# A minibinder against Shewanella baltica pyrimidine/purine nucleoside phosphorylase

A lysine projects from the strands that form this site on the pyrimidine/purine nucleoside phosphorylase of Shewanella baltica, offering both a charged tip and a long aliphatic stem. Aromatic and small polar side chains make up much of the remaining surface. All structures and binding effects described here are computed, not measured.

Target sequence: MSLLEQVSVSKKANIYFDGKVASRSVFFADGSKQTLGVVQPGEYEFSTSQGEIMEVISGRFEVLLPETTTWQEFSEGTQFELAANVSFKIRNTAIAEYCCSYL

Starting minibinder, 89 residues: KYFLSLLPRILQSYFNMYISASSRARRRILRAFLEENGLDADGVDEDGDDEDDDEDLLIIASMSDENQENFMRFLLDNESKYAQALGIH

The two are predicted to dock like this:
Amino acid sequence: MSLLEQVSVSKKANIYFDGKVASRSVFFADGSKQTLGVVQPGEYEFSTSQGEIMEVISGRFEVLLPETTTWQEFSEGTQFELAANVSFKIRNTAIAEYCCSYL
Amino acid sequence: KYFLSLLPRILQSYFNMYISASSRARRRILRAFLEENGLDADGVDEDGDDEDDDEDLLIIASMSDENQENFMRFLLDNESKYAQALGIH
């Protein structure tokens, strides 16, 4: 089990897709932000503003990366990167969790 | 003690997300801020195309230091409302 140490955590979560996705913002001492998300089974589309690194914390996701037509599987402990101002999809058949870092 | 200097860094992080958002998203958010704070919103065209995407930044740059900080606090305080527009997951 990994820990984020000495962080500030927003008390209010971000709720998406009628509660199927929920995330919580976390801030480090330098002001940098991560979000920790919990995702119910389903398929979801997200859009980026900044570049991101999505790390799979538990479970697995299939991911449709920008400009691709084939879903790729990312399991716990793996990650994928997204450019700014793109769209991508994720899907999962069981509860899965991510950590999103903003670049 | 790290908390004493943290808020300005968090506010800058939100402003960076705002700058990175689409022009239409930025104009929607800026207009909401101006209206909520009783400021003149007439110069913010929500239906404009991306070719005019610097108008919101010029408006923000012309604000007082206090209103610029208030705008960044507005982004923080309203994160959940604008999360998708800001690319927050």

The lysine is target Lys33, which the binder meets with helix 1, helix 4 and its C-terminal tail. Each round mutates the running best, and mutations are carried forward only where stated.

## Helix 1 and its flanking loops

Round 1 puts isoleucine in place of binder Leu6, a loop residue resting on target Ala29. The mutation is predicted to be neutral for binding. Isoleucine keeps the same contact, suggesting that this spot is indifferent to side-chain branching.

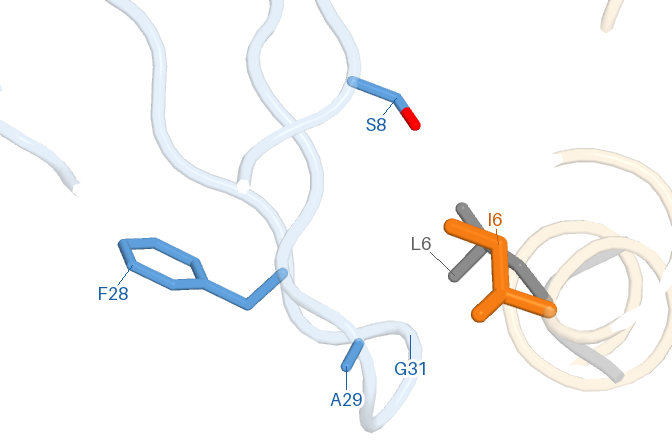
Isoleucine (orange) in place of binder Leu6 (gray), with target Ser8, Phe28, Ala29 and Gly31 in blue. Only one of the repeated predictions is pictured each time, with dashes for its possible hydrogen bonds; some don't hold up in repeat predictions, and the text doesn't count them.

Round 2 combines lysine in place of binder Met17, glutamine in place of Ala21 and leucine in place of Ser80. The methionine lies against target Lys33, the alanine grazes target Ser49 and Asn85, and the serine skims target Lys12, Ala13 and Asn14. Against the target, the variant is predicted to perform far worse than the running best. No reliable bound arrangement emerges. Repulsion between the new lysine and target Lys33 is plausible, but the three effects cannot be separated.

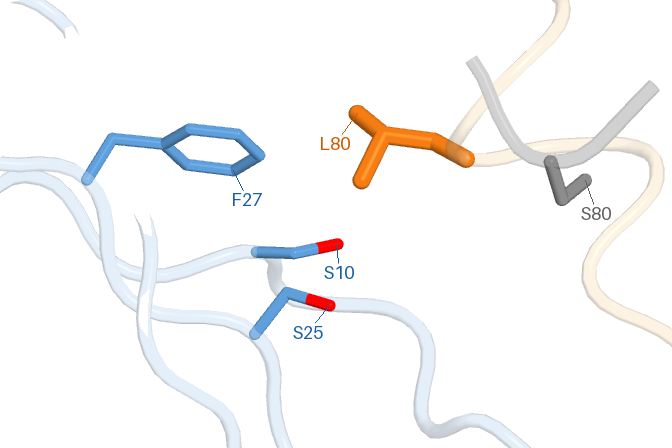
Leucine in place of binder Ser80, with the old binder laid onto the new pose and target Ser10, Ser25 and Phe27 drawn.

Round 3 introduces phenylalanine in place of binder Tyr2, isoleucine in place of Ser13 and glutamine in place of Met17. The tyrosine has no lasting partner, the serine brushes target Gly31 and Lys33, and the methionine leans on that lysine. Together the mutations compromise predicted affinity. The isoleucine meets target Phe27, Gly31 and Lys33, and the glutamine hydrogen-bonds to the lysine. However, packing against target Ala29 and Asp30 disappears, as does the hydrogen bond from binder Glu79 to target Asn14, so the new contacts may come at the price of a shifted fit.

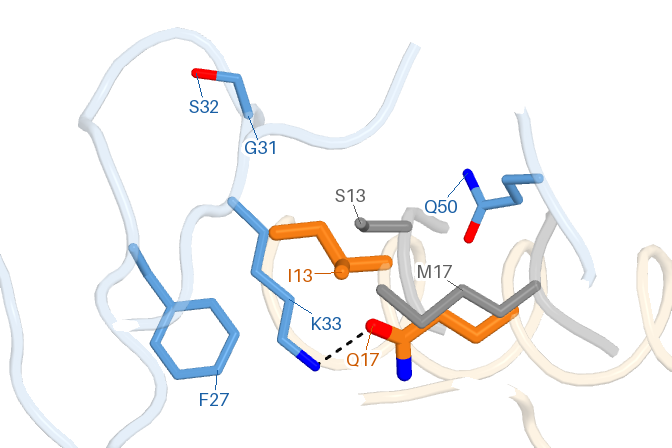
Isoleucine in place of binder Ser13 and glutamine in place of Met17, with target Phe27, Gly31, Lys33 and Gln50.

## Helix 4 and the terminal loops

Round 4 puts asparagine in place of binder Glu79, which forms a salt bridge with target Lys33 and hydrogen bonds with target Asn14 and Ser25. According to the prediction, this makes the binder far worse at holding the target. Its placement becomes uncertain. Shorter and uncharged, asparagine probably cannot span the same polar network or compensate the lysine's charge.

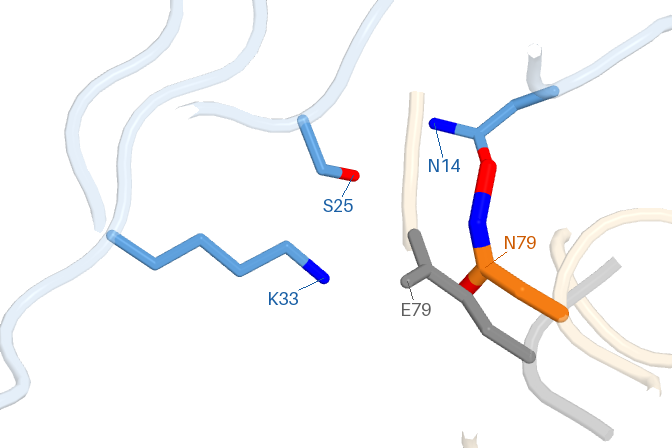
Asparagine in place of binder Glu79, with target Asn14, Ser25 and Lys33.

Round 5 combines valine in place of binder Leu6, aspartate in place of Glu79 and glutamine in place of His89. The leucine touches target Ala29, and the glutamate pairs with target Lys33. The histidine nestles among target Phe46, Glu52 and Tyr98, hydrogen-bonding to Glu52, while its backbone bonds to target Ser23, Thr35, Tyr98 and Tyr102. The set is a heavy predicted loss for binding. No dependable complex results. Aspartate may be too short despite its charge, or glutamine may poorly replace the ring, but neither is tested alone.

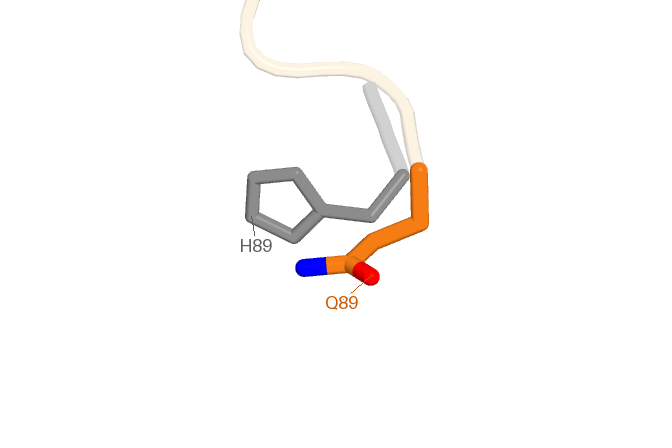
Glutamine in place of binder His89, with the old binder laid onto the new pose and no target residue close enough to draw.

Round 6 puts alanine in place of binder Leu6, the partner of target Ala29. The variant is expected to perform on par with the running best. Alanine only grazes target Ala29 and Gly31, and binder Met17 leaves target Lys33, while binder Phe3 settles against target Val7, Ser8 and Phe27. The loop may compensate by rearranging.

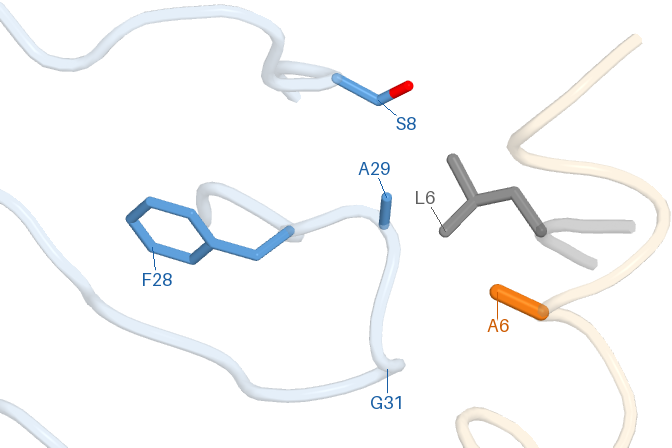
Alanine in place of binder Leu6, with target Ser8, Phe28, Ala29 and Gly31.

Round 7 introduces lysine in place of binder Ser20, aspartate in place of Glu51 and glutamine in place of Glu79. The serine touches target Ser49 and Gln50, the loop glutamate has no regular partner, and Glu79 bridges to target Lys33. The mutations severely compromise computed affinity, and the binder cannot be placed with confidence. Glutamine preserves length but removes charge, which would fit a need for the salt bridge, although crowding at position 20 could also contribute.

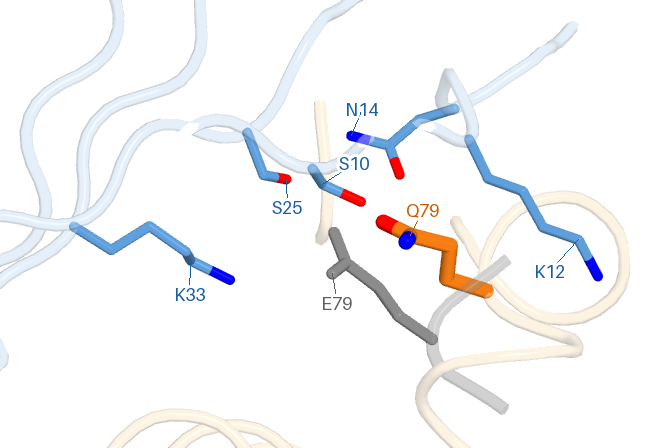
Glutamine in place of binder Glu79, with target Lys12, Asn14, Ser25 and Lys33.

## The contact face of helix 1

Round 8 puts threonine in place of binder Ser13, which lightly touches target Gly31 and Lys33. According to the prediction, the binder becomes better at holding the target, and this variant is the new running best. Threonine hydrogen-bonds to the backbone of target Gly31, and binder Tyr14 gains a hydrogen bond to target Lys33. The added methyl group probably helps orient the hydroxyl toward its partner.

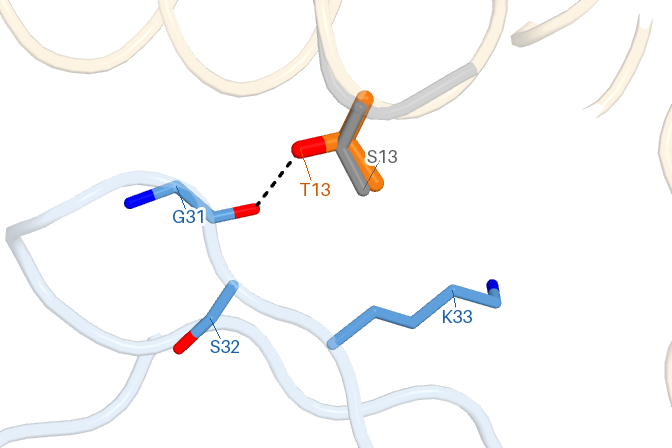
Threonine in place of binder Ser13, with target Gly31, Ser32 and Lys33.

Round 9 puts isoleucine in place of binder Met17, which now contacts target Lys33 and Tyr102. The mutation counts as neutral for predicted binding. Isoleucine retains only the lysine contact, and binder Tyr14 loses its hydrogen bond. Gains elsewhere, including a bond from binder Ser80 to target Lys12, may balance these losses.

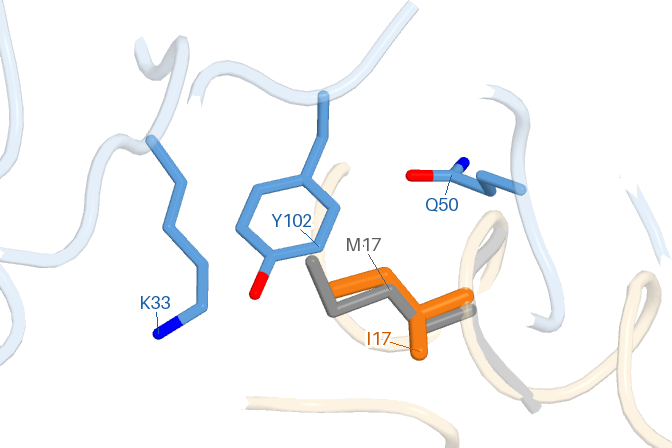
Isoleucine in place of binder Met17, with target Lys33, Gln50 and Tyr102.

Round 10 combines phenylalanine in place of binder Tyr14, isoleucine in place of Met17 and aspartate in place of Ser22. The tyrosine rests on target Phe27 and bonds to target Lys33, the methionine meets target Lys33 and Tyr102, and the loop serine has no stable contact. The variant is predicted to perform slightly better than the running best, and all three mutations are carried forward. Phenylalanine stays on target Phe27, isoleucine stays on the lysine, and aspartate remains unengaged. Nonpolar side chains plausibly suit the ring and the lysine's stem, but no single mutation can claim the small gain.

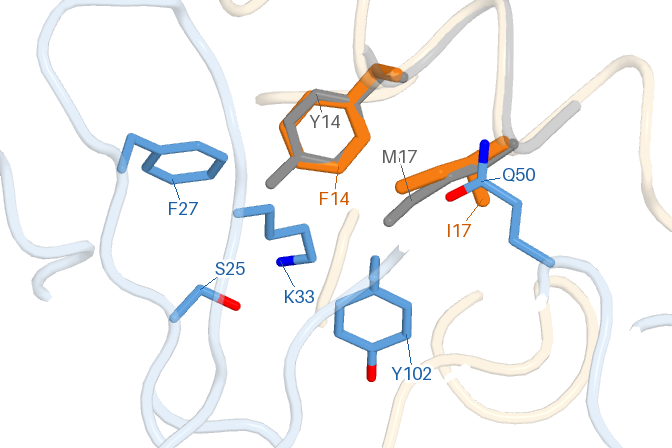
Isoleucine in place of binder Met17 and phenylalanine in place of Tyr14, with target Phe27, Lys33, Gln50 and Tyr102.

## The periphery and the tail

Round 11 puts glutamate in place of binder Asp65, a helix 4 residue without a persistent target contact. The mutation leaves predicted affinity about the same. Glutamate also finds no partner, as seems reasonable for a conservative change outside the interface.

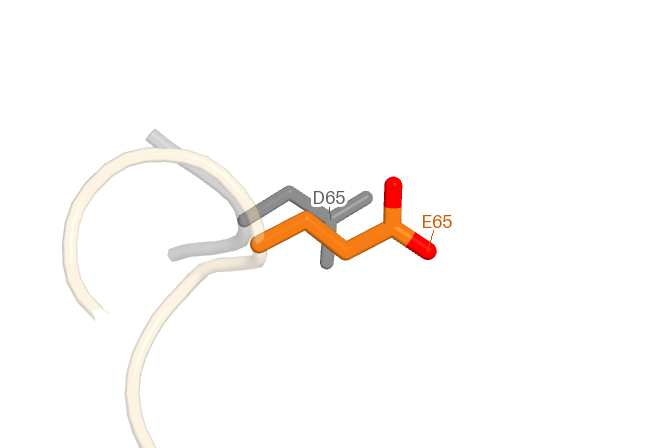
Glutamate in place of binder Asp65, with no target residue near enough to draw.

Round 12 introduces tryptophan in place of binder Tyr2, leucine in place of Ser20 and tryptophan in place of Ile88. The tyrosine is unengaged, and the serine touches target Ser49. The isoleucine lies against target Lys33 and bonds through its backbone to target Tyr16. In the prediction, the binder becomes far worse at holding the target. No trustworthy arrangement is found. Extra bulk at position 20 or 88 may prevent close approach, though the cause is not isolated.

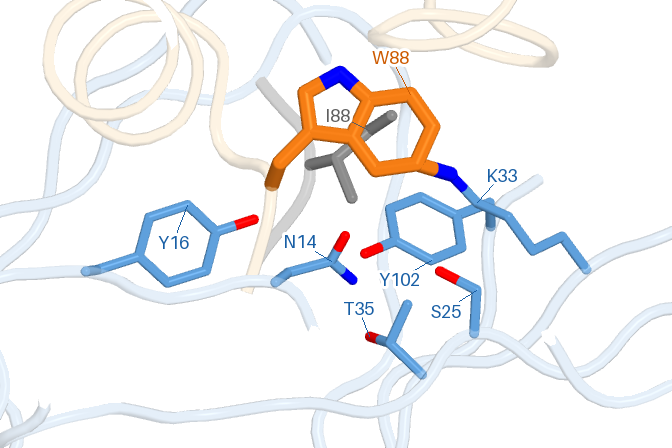
Tryptophan in place of binder Ile88, with target Asn14, Tyr16, Lys33, Thr35 and Tyr102.

Round 13 puts phenylalanine in place of binder Tyr2, which has no consistent hold on the target. The change is neutral for modelled binding. Contacts shift elsewhere, but phenylalanine is equally unengaged, so the hydroxyl appears dispensable.

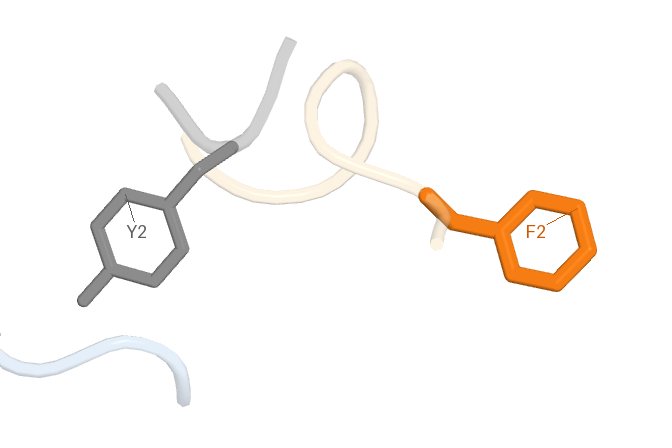
Phenylalanine in place of binder Tyr2, with the old binder laid onto the new pose and no target residue within drawing range.

## Along helices 1 and 4

Round 14 restores tyrosine in place of binder Phe14, which sits against target Phe27. The variant is predicted to perform on par with the running best, so phenylalanine stays. Tyrosine keeps the ring contact without recovering its bond to target Lys33, suggesting that aromatic packing is the useful feature here.

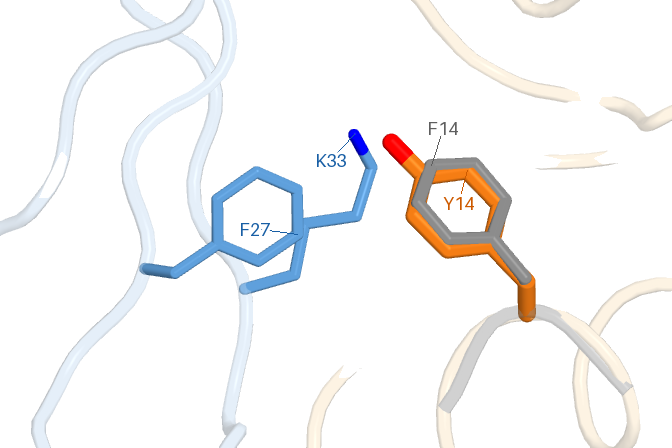
Tyrosine in place of binder Phe14, with target Phe27 and Lys33.

Round 15 puts lysine in place of binder Ala83, whose methyl group on helix 4 fits against target Asn14 and Tyr16. The mutation sharply compromises predicted affinity. The complex no longer has a well-defined geometry. A long, charged side chain probably cannot fit where the helix approaches the target so closely.

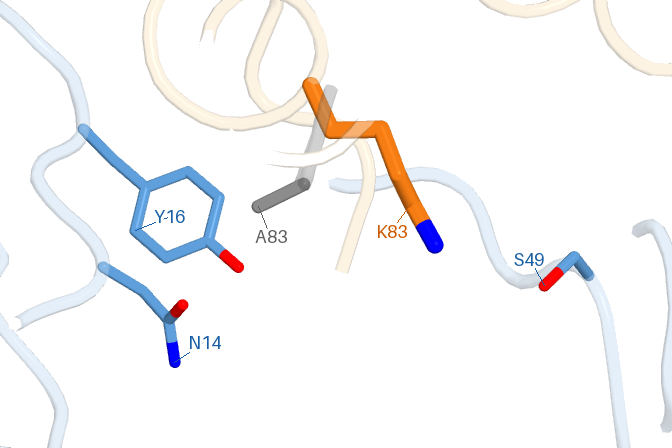
Lysine in place of binder Ala83, with target Asn14, Tyr16 and Ser49.

Round 16 puts glycine in place of binder Pro8, a helix 1 residue with no sustained target contact. According to the prediction, the binder becomes better at holding the target, and the mutation joins the running best. Glycine gains no partner, so contacts do not explain the result. Removing proline's rigid ring might let the start of the helix settle differently.

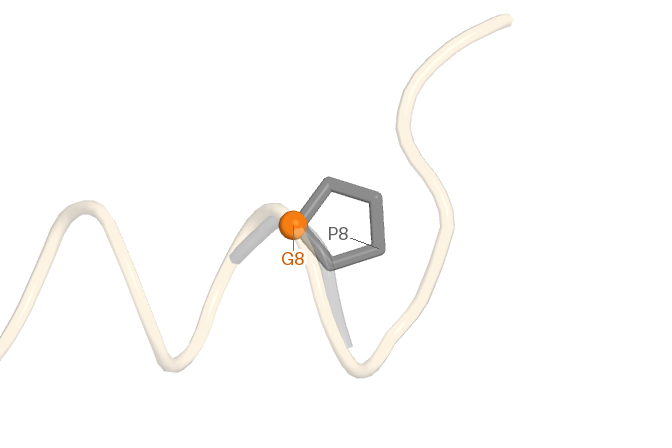
Glycine in place of binder Pro8, with no target residue close enough to show.

Round 17 puts proline in place of binder Gln84, a helix 4 residue lying against target Tyr16. The mutation is predicted to be neutral for binding and is not kept. Proline preserves the contact. Although it often disrupts helices, it may be tolerated this near the helix end.

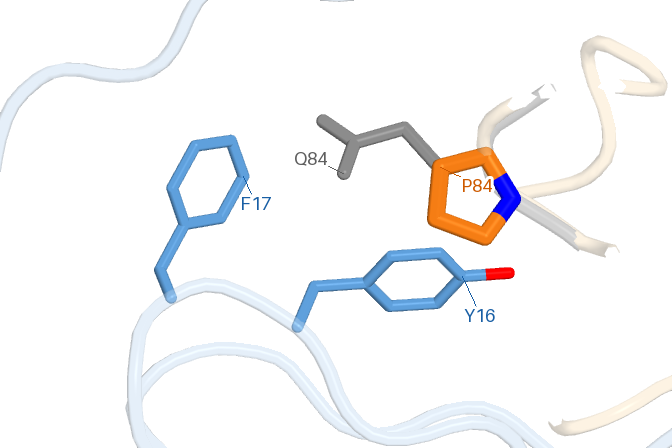
Proline in place of binder Gln84, with target Tyr16 and Phe17.

## The interface as a whole

The overall best design comes from round 16 and carries Gly8, Thr13, Phe14, Ile17 and Asp22. It is predicted to bind far better than the starting design, and its interface is modelled with confidence.

Final sequence: KYFLSLLGRILQTFFNIYISADSRARRRILRAFLEENGLDADGVDEDGDDEDDDEDLLIIASMSDENQENFMRFLLDNESKYAQALGIH

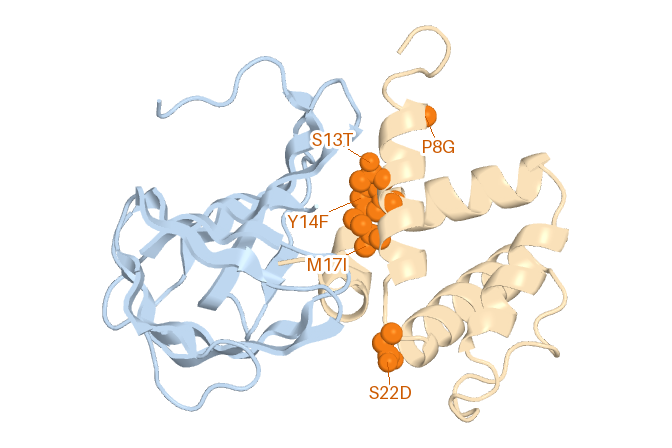
The final complex, with the target in pale blue, the binder in pale orange and side chains that differ from the start as orange spheres.

The predictions favor a binder that surrounds target Lys33, with glutamate at binder position 79 for the charge and nonpolar side chains at 17 and 88 for the stem. On helix 1, they favor threonine at 13 for the backbone of target Gly31, an aromatic ring at 14 for target Phe27, and glycine over proline at 8. Binder Arg9 and Ile10, never varied, add contacts with target Ala29, Asp30 and Phe27. At the other end, they favor keeping a small alanine at 83 against target Asn14 and Tyr16, and the terminal histidine with its backbone hydrogen bonds and its bond to target Glu52.

Binder positions 2, 6, 65 and 84 tolerate the single mutations tried. The clearest things to avoid are a shorter, neutral residue at 79 and a long, charged one at 83. Polar replacements at 17, added bulk at 20 or 88, and loss of binder His89 are also suspect, although that evidence comes only from combined mutations.